Scientist: The target is a DUF5405 domain-containing protein: MIVIINEDYQVKVDNYANYTLLKAVRDESGAIKIGKDKLIEQKTIGYYSNMRQALTACIHLMLEDKYDVMELTQYLDELERLEAKFRPVLKRFREED

The starting nanobody, numbered sequentially along its chain, is: EVQLLESGGGLVQPGGSLRLSCAASGFDILTYFMSWVRQAPGKGPEWVSGIIGLMGTTYYADSVKGRFTISRDNSKNTLYLQMNSLRAEDTAVYYCARNINFSKGGIFDYRGQGTLVTVSS

Folding the sequences together gives this model.
Amino acid sequence: MIVIINEDYQVKVDNYANYTLLKAVRDESGAIKIGKDKLIEQKTIGYYSNMRQALTACIHLMLEDKYDVMELTQYLDELERLEAKFRPVLKRFREED
Amino acid sequence: EVQLLESGGGLVQPGGSLRLSCAASGFDILTYFMSWVRQAPGKGPEWVSGIIGLMGTTYYADSVKGRFTISRDNSKNTLYLQMNSLRAEDTAVYYCARNINFSKGGIFDYRGQGTLVTVSS
Repeated sequence: MIVIINEDYQVKVDNYANYTLLKAVRDESGAIKIGKDKLIEQKTIGYYSNMRQALTACIHLMLEDKYDVMELTQYLDELERLEAKFRPVLKRFREED
Repeated sequence: EVQLLESGGGLVQPGGSLRLSCAASGFDILTYFMSWVRQAPGKGPEWVSGIIGLMGTTYYADSVKGRFTISRDNSKNTLYLQMNSLRAEDTAVYYCARNINFSKGGIFDYRGQGTLVTVSS
């Protein structure tokens, strides 16, 4: 099963409840690389024990991708916004706070 | 089993509005790239709009920007297309589709049977 976050990030969940965070590979022009099978080329960012851990790592990477420098208040506001977006997925996987 | 069932098509006058619905089953639309694609009689398919994954980023073809709005209701697992300011060139069968690839106009692994929208005086 795949949980698509945005254009760059996905979490793949296998039959053994392994959670793999994947990121799209981009070429020098910034375009997402497409493999011979017409699927996007991806790299593994990390392996996690549950959806909450995978999404937490994803949040930090998304903030780093968007902002080189961020005020603490802006960071906390963006973090809250992202966590609210993720709440429905966490409920589906029955992840505890 | 994945199923996509479109509804809400019909006959409407130019300048009118319609709201299309797509009830999805067998998967969660919140976590996939979902699109509306249309096909006018005698023409190839044209990608109209898409909504991507958990973040819900929306994309539109230039021909419909400002007139059409894609949305979804996660509690009903349903995708919507609000079509305003309709024109004769919007006449087509509208399909909802699940993308394998999340580039615009990408490859779809599932689509519905479609719903006909006719814009005529």

Colleague: All structures and effects on binding here are computed, not measured.

Scientist: What does Leu30→Pro do in the binder's CDR1?

Colleague: It gives a poorer predicted binder than the start. Leu30 rests against target Pro88, whereas the mutant cannot be placed reliably on the target. Proline's constrained backbone may distort the loop.

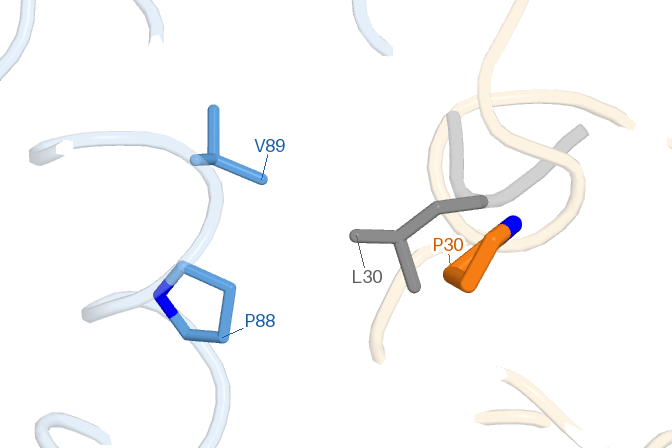
Leu30→Pro near target Pro88 and Val89, with the old side chain gray, the new one orange and target residues blue. Only one of the repeated predictions is pictured each time, with dashes for its possible hydrogen bonds; the text follows the consensus of the predictions, so the two can differ.

Scientist: And Ser103→Gly, in CDR3?

Colleague: The ranking is essentially unchanged, so serine stays. Neither residue keeps up any contact with the target.

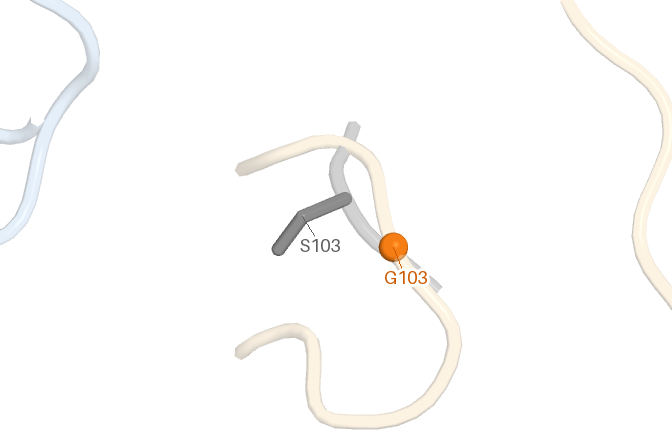
Ser103→Gly, with no target residue close enough to draw.

Scientist: What about Phe33→Asp, in CDR1?

Colleague: It ranks worse than the start. Phe33 only grazes target Ile4, yet with aspartate the binding arrangement becomes uncertain. Perhaps the ring supports the binder's loops, or a charge is unwelcome beside that hydrophobic residue.

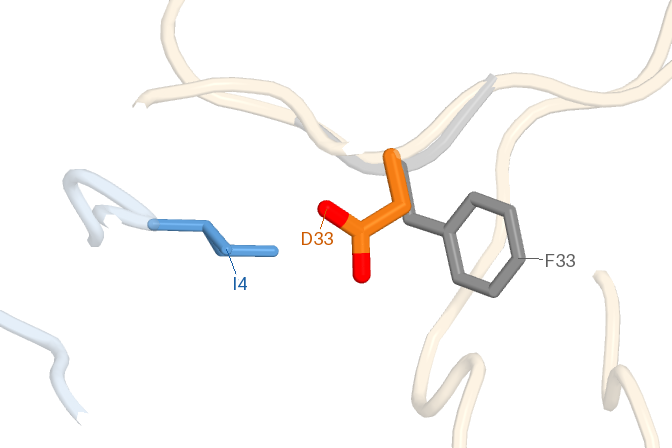
Phe33→Asp laid onto the earlier design's pose, beside target Ile4.

Scientist: How does Thr31→Phe fare in the same loop?

Colleague: It is expected to enhance affinity greatly, and becomes the running best. Threonine touches target Val3 and forms a backbone hydrogen bond with target Ile4. Phenylalanine keeps both and reaches Val89, Arg92 and Phe93 on a target helix, probably filling a hydrophobic space between strand and helix. Binder Phe102 also gains contact with target Ile4.

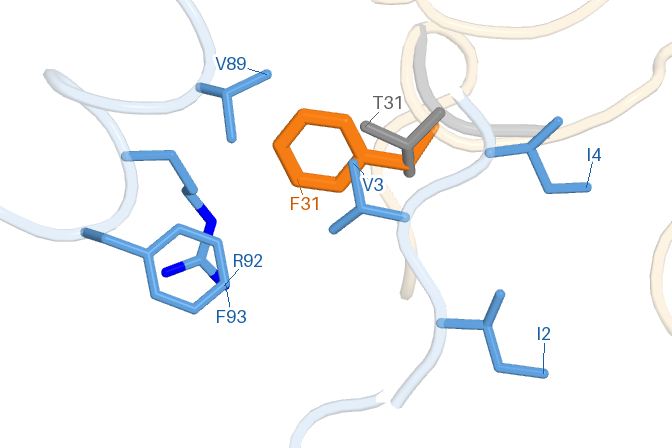
Thr31→Phe among target Val3, Ile4, Val89, Arg92 and Phe93.

Scientist: What happens with Leu54→Ile, in CDR2?

Colleague: This mutant is a better predicted binder, and the swap is carried forward. Both residues make backbone hydrogen bonds with target Ile4 and Ile5 and lie against Ile5, Lys85, Phe86 and Val89. Isoleucine adds target Val3, suggesting that branching nearer the backbone fits this largely nonpolar patch. Elsewhere, binder Asp28 gains packing against target Arg92.

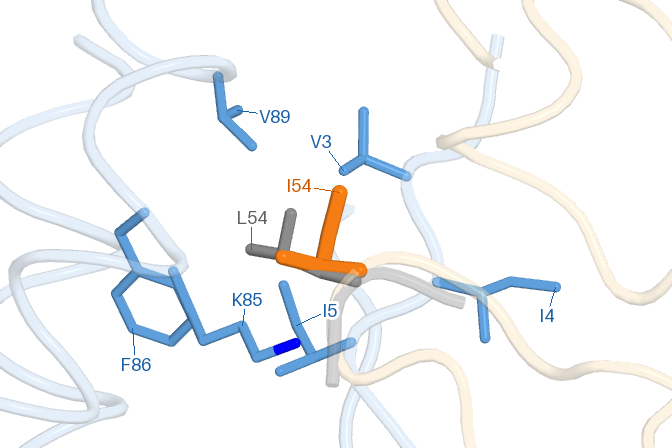
Leu54→Ile with target Val3, Ile5, Lys85, Phe86 and Val89.

Scientist: Back in CDR1, what about Phe31→Leu?

Colleague: It ranks far worse than the running best. Leucine retains the backbone bond and the contacts with target Val3 and Val89, but loses Arg92 and Phe93. Being hydrophobic is apparently not enough without the ring's reach.

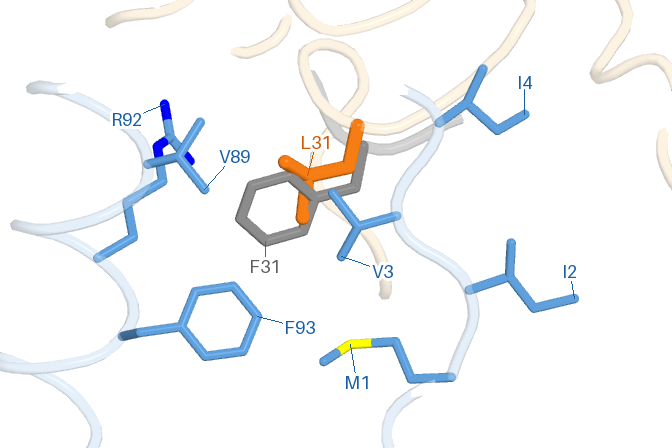
Phe31→Leu with target Val3, Val89, Arg92 and Phe93.

Scientist: And Phe31→Ile?

Colleague: That is expected to reduce affinity, so phenylalanine stays. Like threonine, isoleucine touches target Val3 and bonds to the Ile4 backbone, but misses the helix.

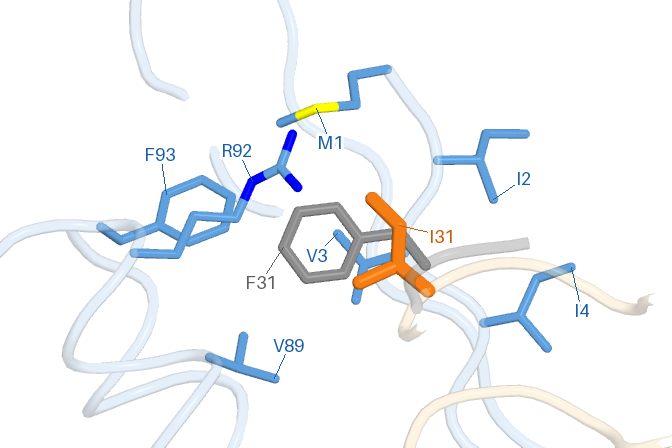
Phe31→Ile with target Val3, Ile4, Val89 and Phe93.

Scientist: What does Asn101→Gln do in CDR3?

Colleague: It ranks better and becomes the running best. Asparagine touches Leu39 in a target loop and hydrogen-bonds to the backbone of its Lys38. Glutamine lies against both Leu39 and Ile40 and bonds to the Ile40 backbone instead. The extra methylene may position the amide more comfortably, although binder Ile100 loses contact with target Leu39.

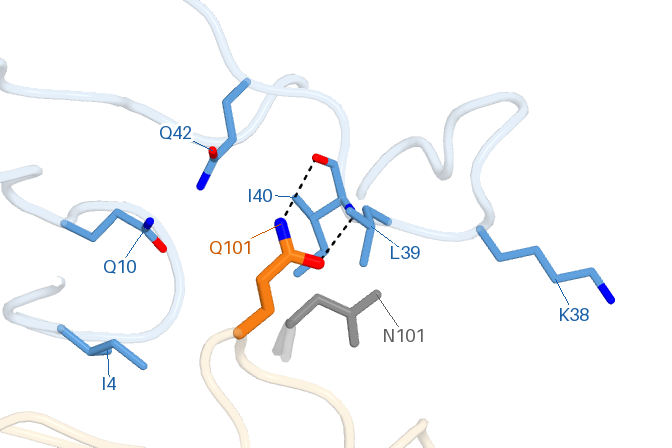
Asn101→Gln beside target Lys38, Leu39, Ile40 and Gln42.

Scientist: How about Met55→Tyr, in CDR2?

Colleague: The result is a poorer predicted binder. Methionine fits among target Ile5, Asn6, Met62, Leu82 and Lys85. Tyrosine keeps the backbone bond to Ile5 and adds a hydrogen bond with Lys85, but no longer packs against Ile5. A rigid ring may be harder to accommodate here than a flexible chain.

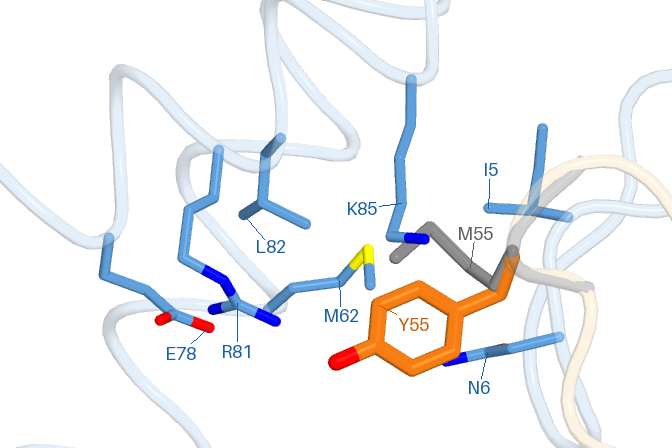
Met55→Tyr among target Ile5, Asn6, Met62, Leu82 and Lys85.

Scientist: And Ile52→Gly, also in CDR2?

Colleague: It ranks level with the running best, which keeps isoleucine. Contacts with target Ile4, Asn6 and Glu7 disappear, and binder Tyr59 lets go of Glu7. Meanwhile, binder Tyr32, Met55 and Phe102 pick up target Ile2, Phe86 and Ile4, respectively, which may compensate.

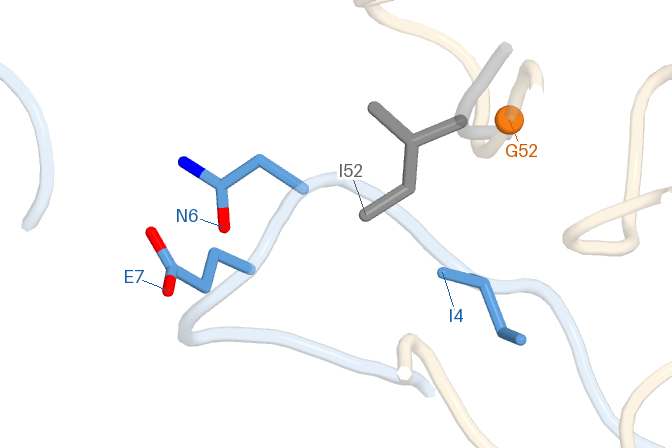
Ile52→Gly near target Ile4, Asn6 and Glu7.

Scientist: What comes of Phe102→Tyr, in CDR3?

Colleague: Predicted binding is about the same, and the swap is not kept. Either ring rests on target Glu7. Tyrosine also reaches target Ile32, with no evident benefit.

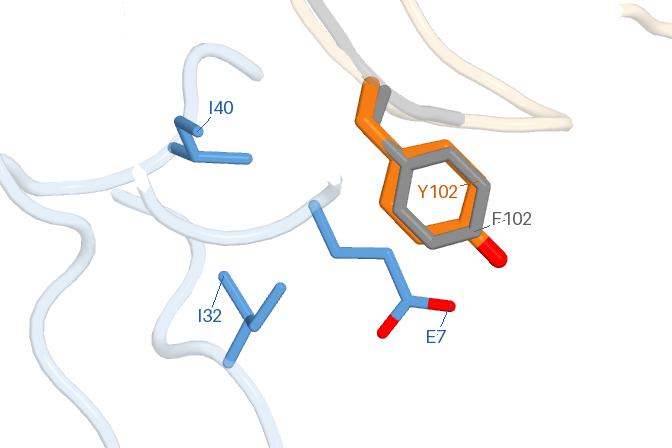
Phe102→Tyr with target Glu7, Ile32 and Ile40.

Scientist: What about Phe31→Val, in CDR1?

Colleague: It is expected to reduce affinity sharply. Valine preserves the target Val3 contact and the Ile4 backbone bond, but gives up Met1, Val89, Arg92 and Phe93. It seems too short to bridge strand and helix.

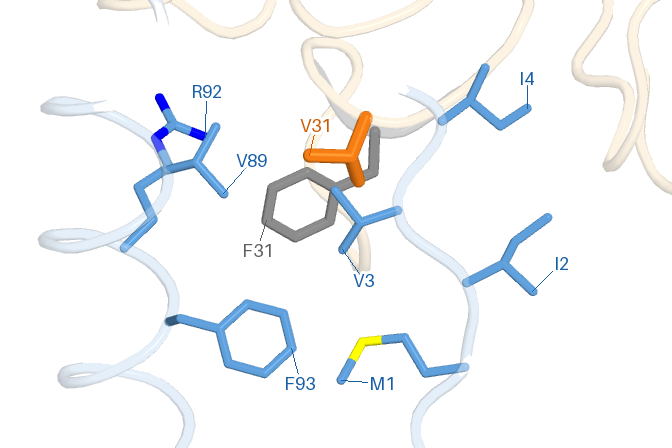
Phe31→Val with target Met1, Val3, Val89, Arg92 and Phe93.

Scientist: And Met55→Gly, in CDR2?

Colleague: The ranking hardly moves, so methionine remains. Glycine merely brushes target Lys85, and binder Ile52 and Ile54 lose some packing too. In exchange, binder Leu30 meets target Pro88 and Val89, and binder Gln101 hydrogen-bonds to target Gln42. Methionine's contacts appear replaceable, so lost packing alone is unlikely to explain the tyrosine result.

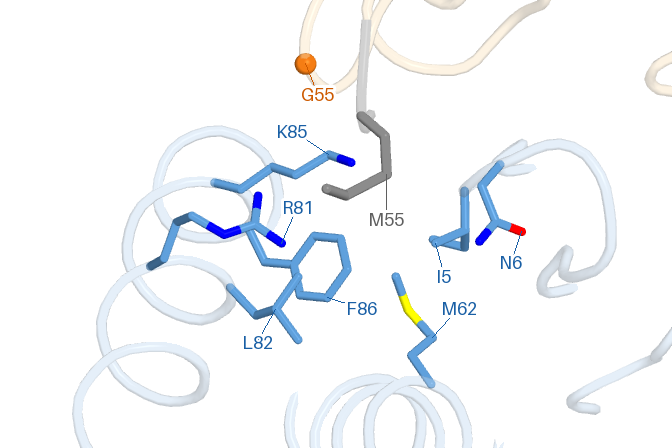
Met55→Gly near target Ile5, Met62, Leu82 and Lys85.

Scientist: How does Met55→His compare?

Colleague: It ranks worse than the running best. Histidine keeps the backbone bond and the contacts with target Asn6 and Lys85, adding a hydrogen bond with the latter, but loses packing against Ile5, Met62 and Leu82. Since glycine is tolerated, the likelier problem is a rigid, partly polar ring in a mostly hydrophobic site.

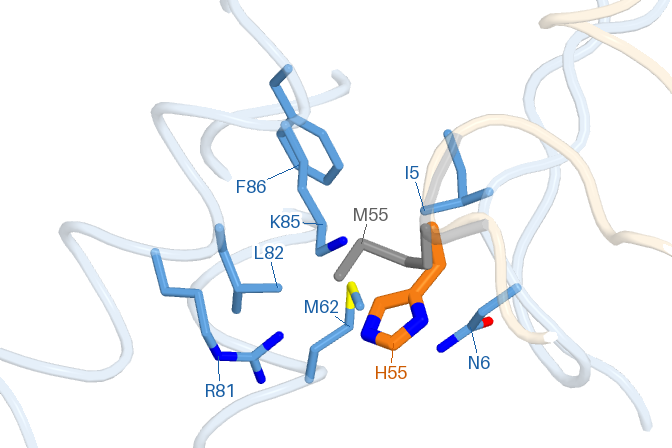
Met55→His among target Ile5, Asn6, Met62, Leu82 and Lys85.

Scientist: Next door in CDR2, what does Gly56→Asp do?

Colleague: It makes a better predicted binder and is carried forward. Glycine has no lasting contact, while aspartate just reaches target Lys85. Opposite charges may help, but so light a touch does not settle the cause. Binder Leu30, Tyr32 and Met55 gain target Pro88, Ile2 and Phe86, respectively. Binder Ile52 loses target Ile4, and binder Ile54 loses both target Val3 and its backbone bond with Ile4.

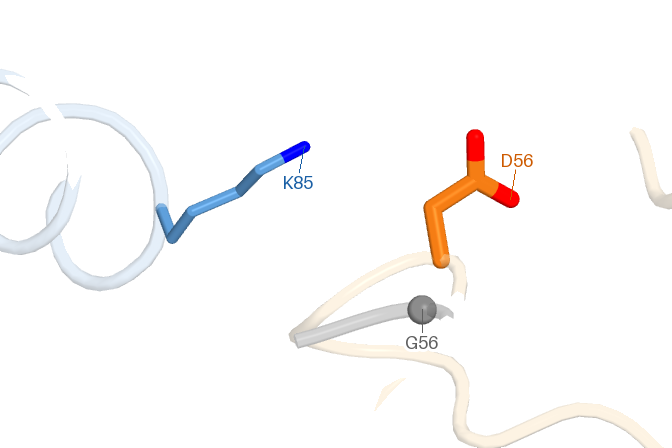
Gly56→Asp beside target Lys85.

Scientist: And Tyr32→Ala, in CDR1?

Colleague: No real change in affinity is expected, and tyrosine stays. Tyrosine lies against target Ile2 and hydrogen-bonds to its backbone, whereas alanine only skims target Ile4. Binder Gln101 also loses its bond to target Gln42, and binder Ile107 its contact with target Leu39. The contacts do not explain why these losses are tolerated.

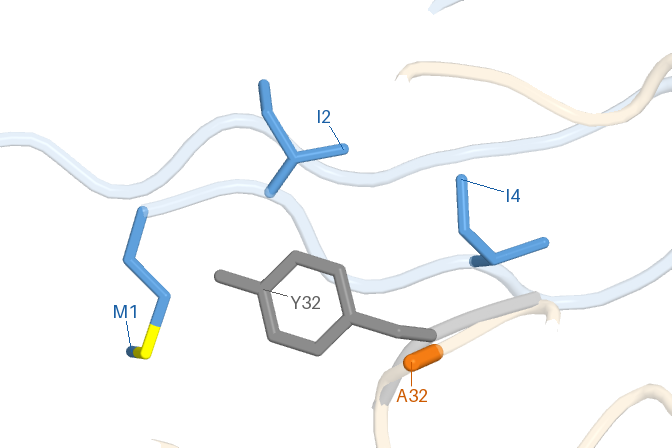
Tyr32→Ala near target Met1, Ile2 and Ile4.

Scientist: Which design ranks best overall?

Colleague: The one combining Thr31→Phe, Leu54→Ile, Asn101→Gln and Gly56→Asp. It is a far better predicted binder than the start, with a confidently modelled interface: EVQLLESGGGLVQPGGSLRLSCAASGFDILFYFMSWVRQAPGKGPEWVSGIIGIMDTTYYADSVKGRFTISRDNSKNTLYLQMNSLRAEDTAVYYCARNIQFSKGGIFDYRGQGTLVTVSS

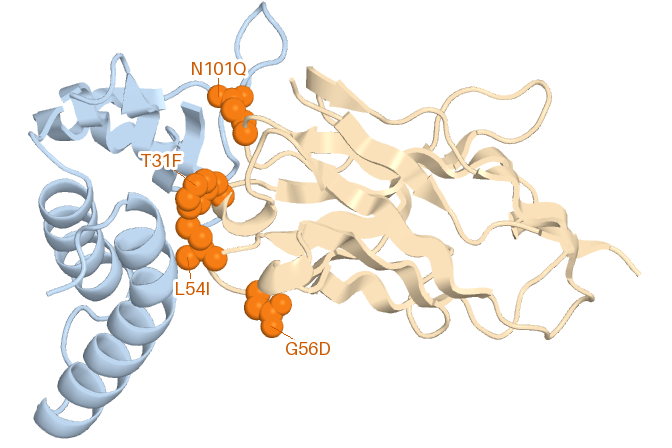
The whole final complex, with the target pale blue, the binder pale orange and side chains that differ from the start as orange spheres.

Scientist: So what does this target want from a binder?

Colleague: Above all, the predictions favor phenylalanine at binder position 31, spanning from target Val3 to the helix bearing Val89, Arg92 and Phe93. They also favor the branched, hydrophobic isoleucine at 54 against target Ile5, Phe86 and Val89, glutamine's longer amide at 101 reaching the target Ile40 backbone, and aspartate at 56 near target Lys85. Binder Asp28 forms a salt bridge with target Arg92, though no swap tests its worth.

The swaps tried at binder positions 32, 52, 102 and 103 make little difference, as does glycine at 55. The predictions argue against smaller aliphatic residues at 31, tyrosine or histidine at 55, proline at 30 and aspartate at 33.